Interviewer: The target is a DUF222 domain-containing protein from Nocardia: MIDHGHNGFEIPPGPLAGWGADTALLGQLVGAAFDECPSCPEALLALVGESAPTTAQLVERACAAVIDTLGGIPVDLADVANVDSPVPIGFRRLALTVAERGGPAELAAQSEGLSVADRHAAARTATAVFVSEIRAGNQQLRRV

The starting design is a minibinder of 64 residues: SIKIKYVPFVVEDKNVSVESLKQKIVEKYGVEEEDVELVRIDPGDDPETGKTYNIYVFRVRIKQ

A model of the two together, with the target as the first chain:
Amino acid sequence: MIDHGHNGFEIPPGPLAGWGADTALLGQLVGAAFDECPSCPEALLALVGESAPTTAQLVERACAAVIDTLGGIPVDLADVANVDSPVPIGFRRLALTVAERGGPAELAAQSEGLSVADRHAAARTATAVFVSEIRAGNQQLRRV
Amino acid sequence: SIKIKYVPFVVEDKNVSVESLKQKIVEKYGVEEEDVELVRIDPGDDPETGKTYNIYVFRVRIKQ
Repeated sequence: MIDHGHNGFEIPPGPLAGWGADTALLGQLVGAAFDECPSCPEALLALVGESAPTTAQLVERACAAVIDTLGGIPVDLADVANVDSPVPIGFRRLALTVAERGGPAELAAQSEGLSVADRHAAARTATAVFVSEIRAGNQQLRRV
Repeated sequence: SIKIKYVPFVVEDKNVSVESLKQKIVEKYGVEEEDVELVRIDPGDDPETGKTYNIYVFRVRIKQ
């Protein structure tokens, strides 16, 4: 058996870099998800979800990519009041904070207030969004 | 400077040791054993074959 060394993406660090966010972990996660690995993304998501600042960074970076493409965050992705939303509440709360131009302290605090399970689900959604932007050619990142 | 890399292994063999996996990382990346930290083991199963496996995730410090 050989390592599942998916070449990670070089993720721009964003505003949470100085707040303990693990950018190397995010790069590996996005690389594994981009390669459509059936096993590695969930293990890496579990690690991300245990870290409030790392989860916040991933959601912020995914939202930044969407903003670059669309000029804003679609309202459905940040609609915290919609009880029927298929978008995880953790993602919607963090995305709303980004849409309202919240800083790293606000993002970290919002993420800290989520359960590990809610961070895991938010990170899964953020990963899917970010991978979709990369596949569409809307983000050009180096693989390392 | 120090670069961090996360290295997952997918292992079906229940008899594999963590030490043997660390040695593979030491050899591949030219690091010391102290630079290799096991951070997570997750179970998994392949729905098509029914085989079970473990995913070992290591955090590796690589000096540049």

How does it sit on the target?

Designer: Every structure and binding outcome here is a prediction from modeled complexes, with nothing measured. The binder's first strand runs along the target's N-terminal loop, with a backbone hydrogen bond from binder P8 to target H4, while binder I4 and Y6 lie against the helix around target A24. The second and third strands cover target S39, A43, A46 and L47. Two salt bridges join binder K28 to target D3 and binder R40 to target E50.

Interviewer: Binder K3, on the first strand, has no steady contact with the target. What does K3W do?

Designer: Predicted binding is about the same, so the start remains the current lead. Tryptophan finds no lasting partner either.

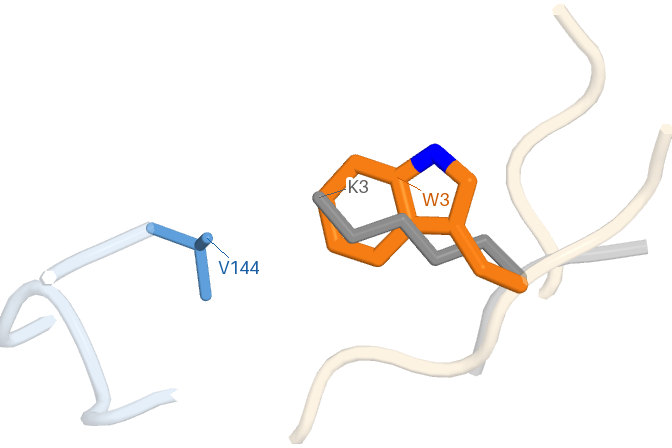
K3W near target V144, with the old side chain in gray, the new one in orange and target residues in blue. In every panel, a dashed line is a polar contact in that particular model; the text follows the consensus of the predictions, so the two can differ.

Interviewer: Binder K5 just grazes target H6, Q28 and V144. What about K5G?

Designer: That variant is less likely to bind, by the model, and has no reliable placement on the target. Glycine removes the side chain and may also make the strand too flexible.

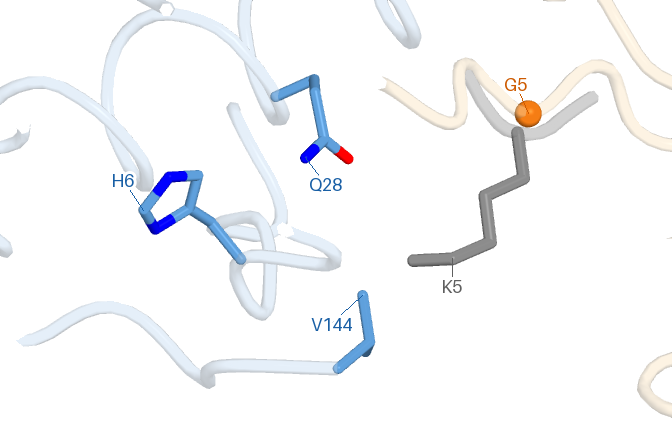
K5G with target H6, Q28 and V144.

Interviewer: Further along that strand, F9 rests against target M1 and D3. How does F9P fare?

Designer: It is predicted to bind more weakly, with no clear bound arrangement. Proline lacks both the aromatic ring and a backbone NH, so it probably costs contact surface and disturbs the strand.

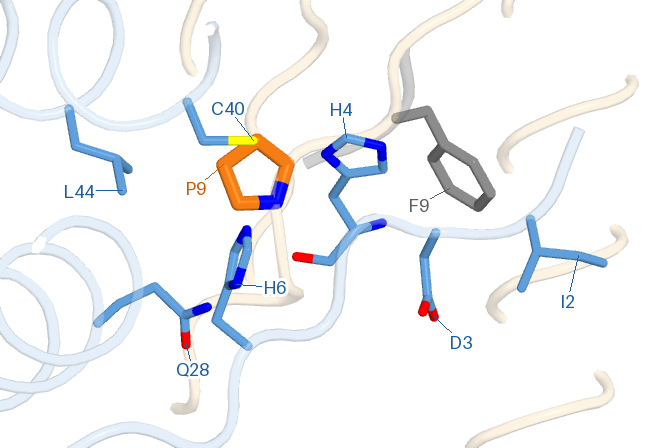
F9P laid onto the earlier design's pose, with target residues including I2, D3 and H4.

Interviewer: Back at binder K3, which has no steady partner, what happens with K3R?

Designer: The likelihood of binding is essentially unchanged in the model, and the substitution is not kept. Arginine brushes target V144, and the bridge from binder R40 to target E50 disappears without an evident net cost.

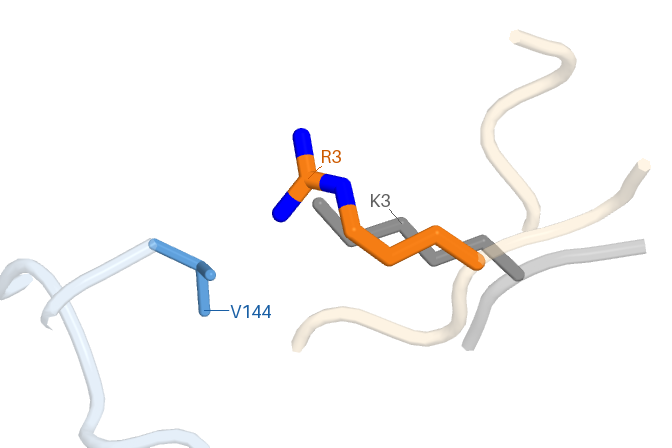
K3R beside target V144.

Interviewer: V7, on the binder's first strand, makes only glancing contact with target D3. And V7E?

Designer: This variant is predicted to bind more tightly and becomes the current lead. Glutamate lies against target D3 and G5. That puts two negative charges close together, which is normally unfavorable. The added contact with the loop may outweigh the repulsion, though the contacts do not fully explain the gain.

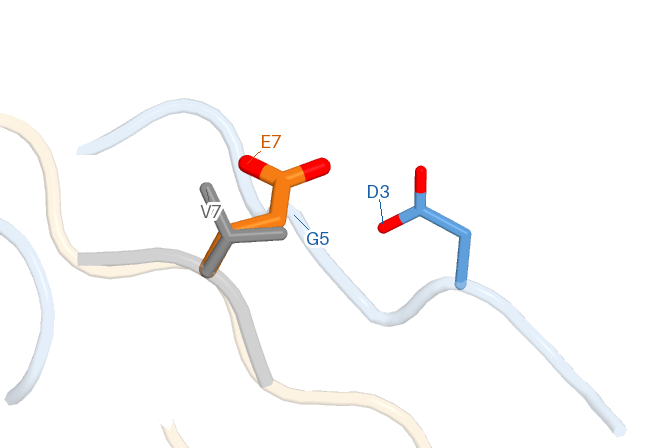
V7E with target D3 and G5.

Interviewer: In this lead, binder K5 hydrogen-bonds to target Q28 and the backbone of target H6. What does K5Q do?

Designer: Binding is predicted to weaken. Glutamine keeps the bond to Q28 but loses the one to H6, suggesting that lysine's longer reach and charged tip help it serve both.

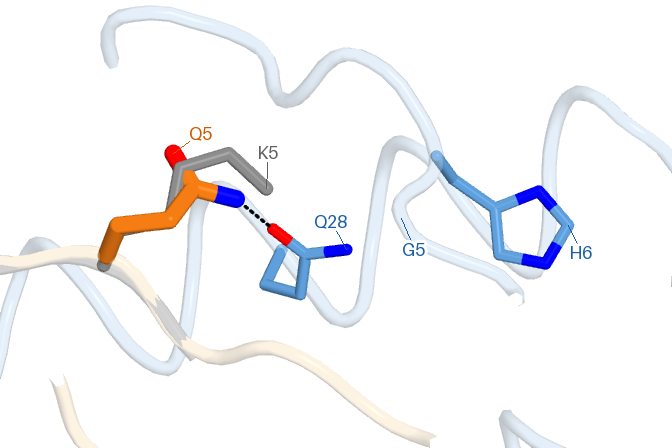
K5Q with target G5, H6 and Q28.

Interviewer: Binder P8 has that backbone bond to target H4 and nestles against target H4 and C40. What about P8K?

Designer: It is far less likely to bind, by the model, and no dependable complex emerges. Proline's compact ring probably fits this spot and holds the backbone ready for pairing, which a flexible lysine would do poorly.

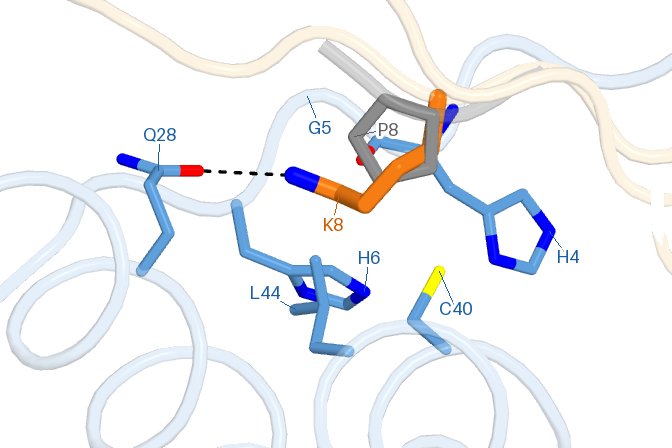
P8K among target residues including H4 and C40.

Interviewer: On the second strand, binder R40 lies across target A46 and L47 and bridges to target E50. How does R40M compare?

Designer: The prediction is weaker binding. Methionine touches target A43, A46 and L47, and binder V57 gains contact with L47, but the salt bridge is gone. Extra nonpolar contact apparently does not replace what arginine offers.

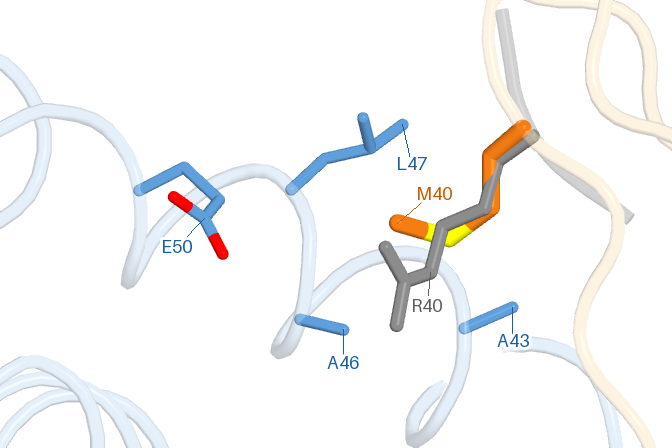
R40M with target A43, A46, L47 and E50.

Interviewer: And R40H, replacing the same arginine?

Designer: That one is predicted to bind much more weakly. Histidine meets target A43 and L47, and binder V57 again reaches L47, but target A46 and E50 are both lost. Its shorter reach may explain why it fares worse than methionine.

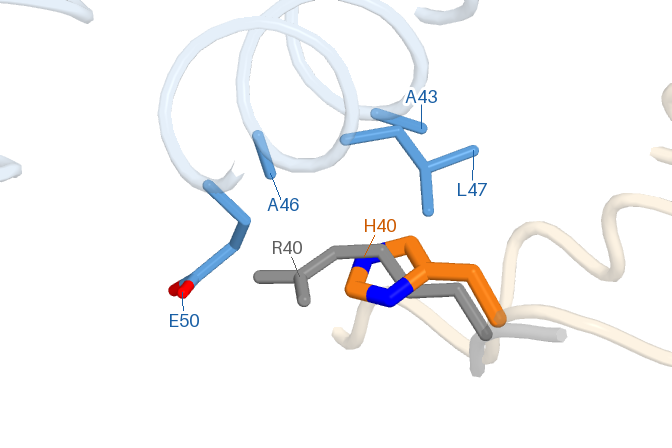
R40H with target A43, A46, L47 and E50.

Interviewer: What does R40N do there?

Designer: By the model, binding becomes far less likely, and the binder's position is uncertain. Asparagine is short and polar. Together, these substitutions suggest that the site prefers a long side chain along the target helix, ideally with a positive tip. Arginine stays.

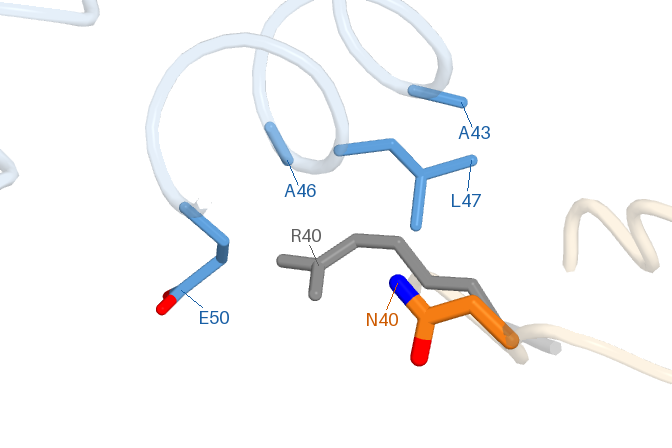
R40N with target A43, A46, L47 and E50.

Interviewer: Binder I55, on the third strand, sits against target S39 and A43. What about I55F?

Designer: The variant is much less likely to bind, by the model, and settles into no convincing pose. Phenylalanine is still hydrophobic, so the trouble is probably shape: its ring may be too bulky here.

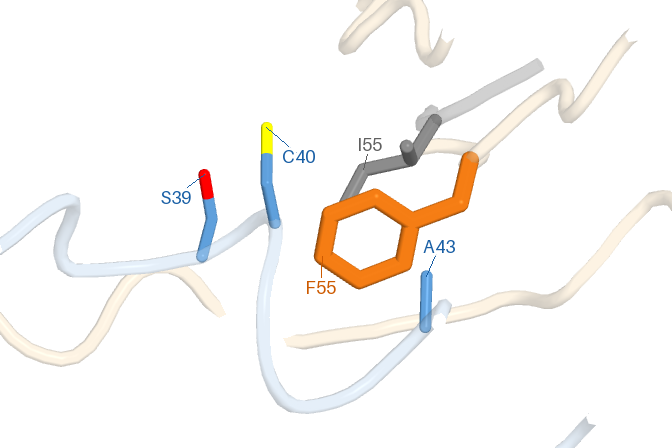
I55F with target S39, C40 and A43.

Interviewer: And I55H, at the same spot?

Designer: Predicted binding falls sharply here too, again without a trustworthy placement. With both a polar and a nonpolar ring disfavored, the site seems to suit isoleucine's branched shape, which also favors strands.

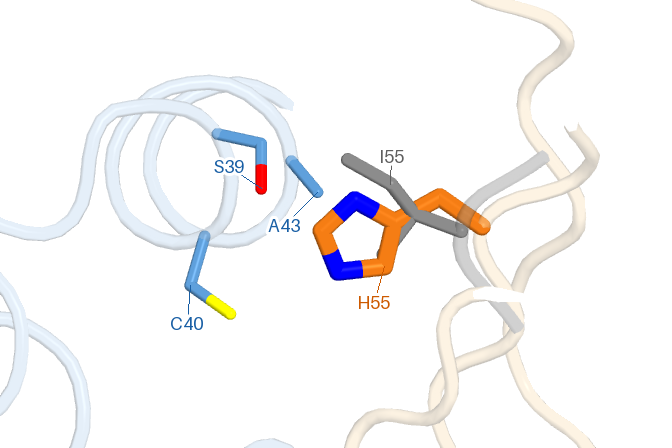
I55H with target S39, C40 and A43.

Interviewer: Binder D42, on the second strand, touches target A43. What comes of D42S?

Designer: It is more likely to bind, by the model, so S42 joins E7 in the current lead. Serine still touches A43, while target L47 gains contact with binder V57 and loses it with binder Y6. A small neutral side chain is probably easier to bury against alanine than a charged carboxylate.

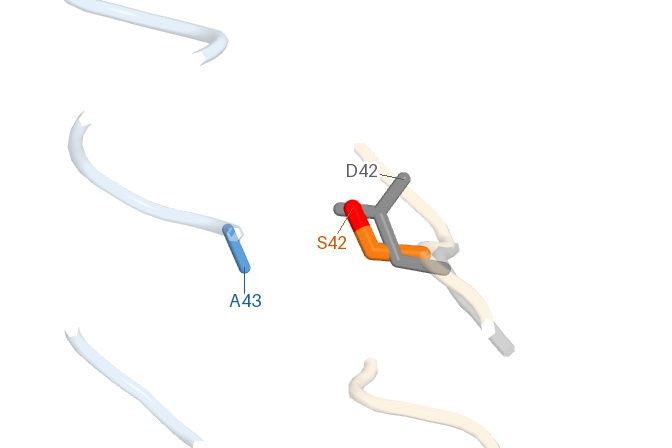
D42S beside target A43.

Interviewer: G44, on the same strand, makes no regular contact with the target. What does G44W do?

Designer: Tighter binding is predicted, and the current lead now carries E7, S42 and W44. Tryptophan lies against target P38 and S39 and hydrogen-bonds to the backbone of P38. Binder Y53 loses its contact with S39, but the broad ring seems to more than compensate by covering this loop.

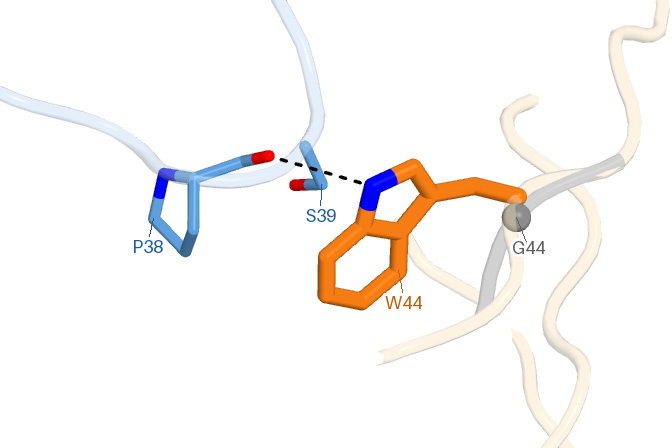
G44W with target P38 and S39.

Interviewer: K28, in the binder's helix, forms a salt bridge with target D3. How about K28H?

Designer: It is predicted to bind more weakly than the current lead. Histidine touches target I2 instead, and binder F9 also reaches I2, but the bridge is lost and binder E7 no longer meets target D3 or G5. Lysine's charge may help hold that loop and make the neighboring acids tolerable.

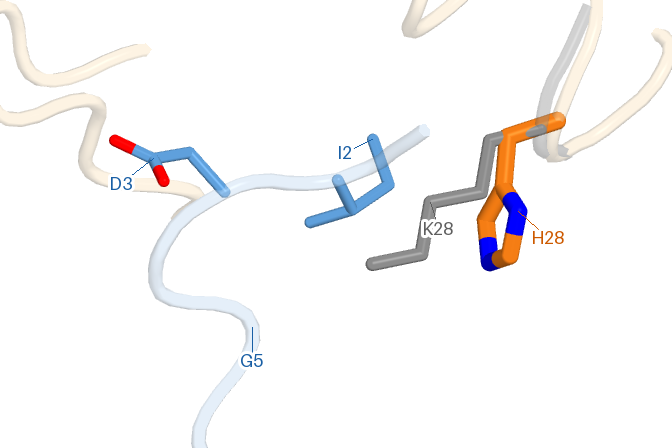
K28H with target I2, D3 and G5.

Interviewer: Binder F9 still contacts target M1 and D3. What happens with F9H?

Designer: The model makes binding less likely. Histidine keeps D3 but loses M1. Binder V11 also loses M1, and binder E7 no longer rests against D3. As with proline, the loss of a hydrophobic ring beside the target's methionine is a plausible cause.

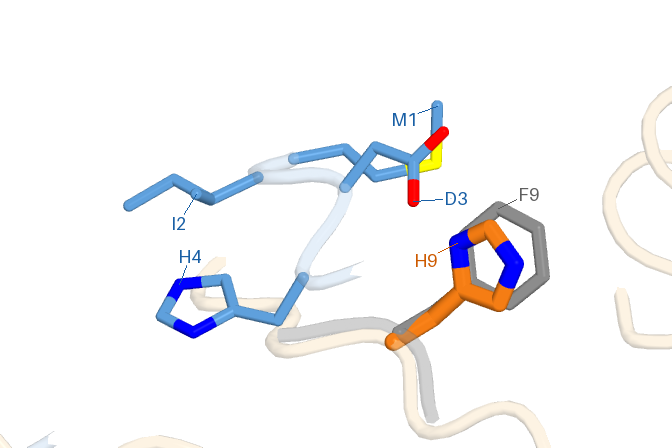
F9H with target M1, I2, D3 and H4.

Interviewer: Binder K5 still bonds to target Q28 and the backbone of target H6. And K5M?

Designer: Weaker binding is expected. Methionine makes no steady target contact. It is nearly as long as lysine but its side chain cannot donate hydrogen bonds, so lysine's amino group appears to be what matters.

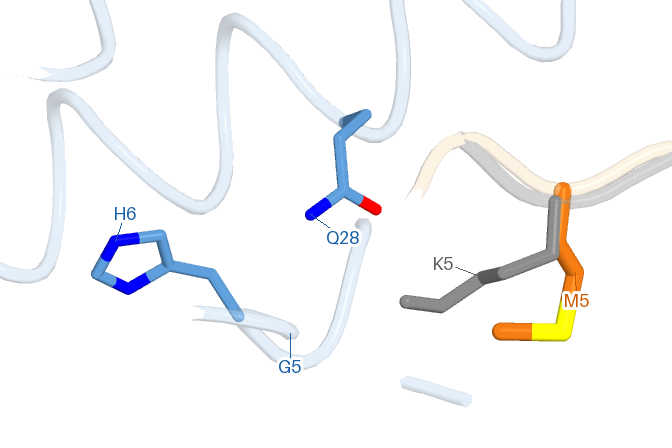
K5M with target G5, H6 and Q28.

Interviewer: Binder Y6 hydrogen-bonds to target D22 and lies among target D22, A24, L25 and Q28. What does Y6R do?

Designer: It is far less likely to bind, by the model, with no well-defined complex. Although arginine could in principle pair with D22, it probably cannot replace a ring that fills the space against the helix while presenting a hydroxyl.

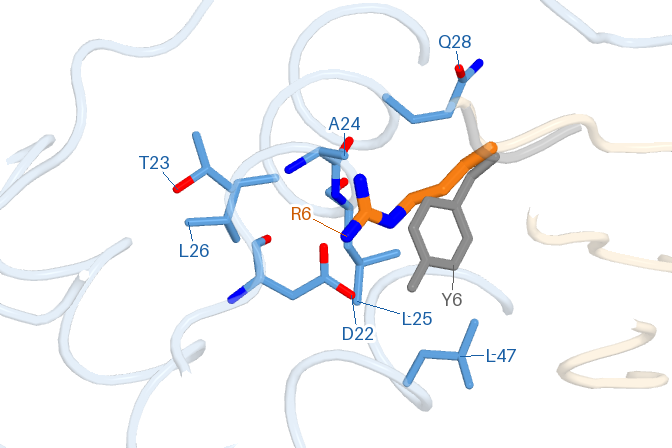
Y6R laid onto the earlier design's pose, with target residues including D22, A24, L25 and Q28.

Interviewer: Binder W44 covers target P38 and S39 and bonds to the P38 backbone. What about W44K?

Designer: That variant is predicted to bind much more weakly. Lysine keeps the hydrogen bond and the S39 contact but no longer lies against P38. This suggests that tryptophan's value comes largely from its ring meeting the proline.

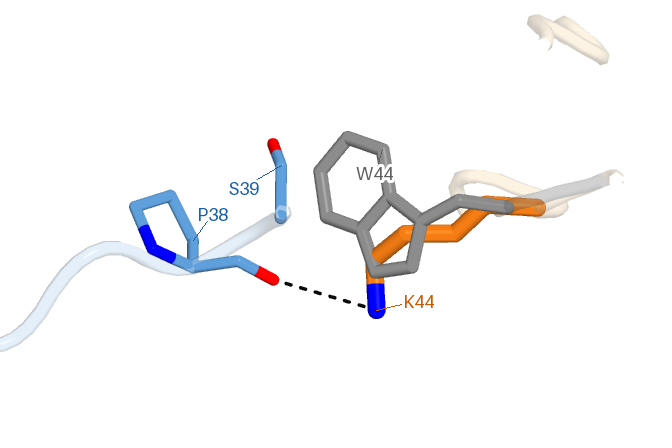
W44K with target P38 and S39.

Interviewer: Which design ranks highest overall?

Designer: The one carrying V7E, D42S and G44W. It is far more likely to bind than the start, by the model, and its interface is predicted with confidence. Its sequence is: SIKIKYEPFVVEDKNVSVESLKQKIVEKYGVEEEDVELVRISPWDDPETGKTYNIYVFRVRIKQ

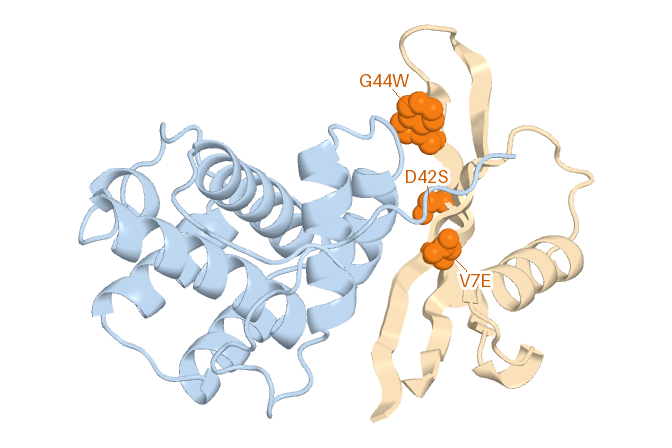
The whole final complex, with the target in pale blue, the binder in pale orange and the side chains changed by V7E, D42S and G44W as orange spheres.

Interviewer: What does this target want from a binder?

Designer: The predictions favor a strand paired with the target's N-terminal loop, with backbone bonds from binder P8 and V10 to target H4 and I2. Along that strand they favor lysine at 5 for target H6 and Q28, tyrosine at 6 for target D22 and the adjoining helix, proline at 8, and phenylalanine at 9 for target M1. Glutamate is preferred to valine at 7 despite nearby target D3, which pairs with binder K28. Position 3 seems tolerant.

On the other strands, they favor a long arginine at 40 over target A46 and L47, although its bridge to target E50 is absent from the final model. They also favor a small neutral serine at 42 and a branched isoleucine at 55 against target A43, and a broad tryptophan at 44 over target P38 and S39.

They disfavor rings at 55, shorter neutral residues at 40, giving up either lysine at 5 or 28, proline or histidine at 9, and flexible positive side chains in place of the rings at 6, 8 and 44.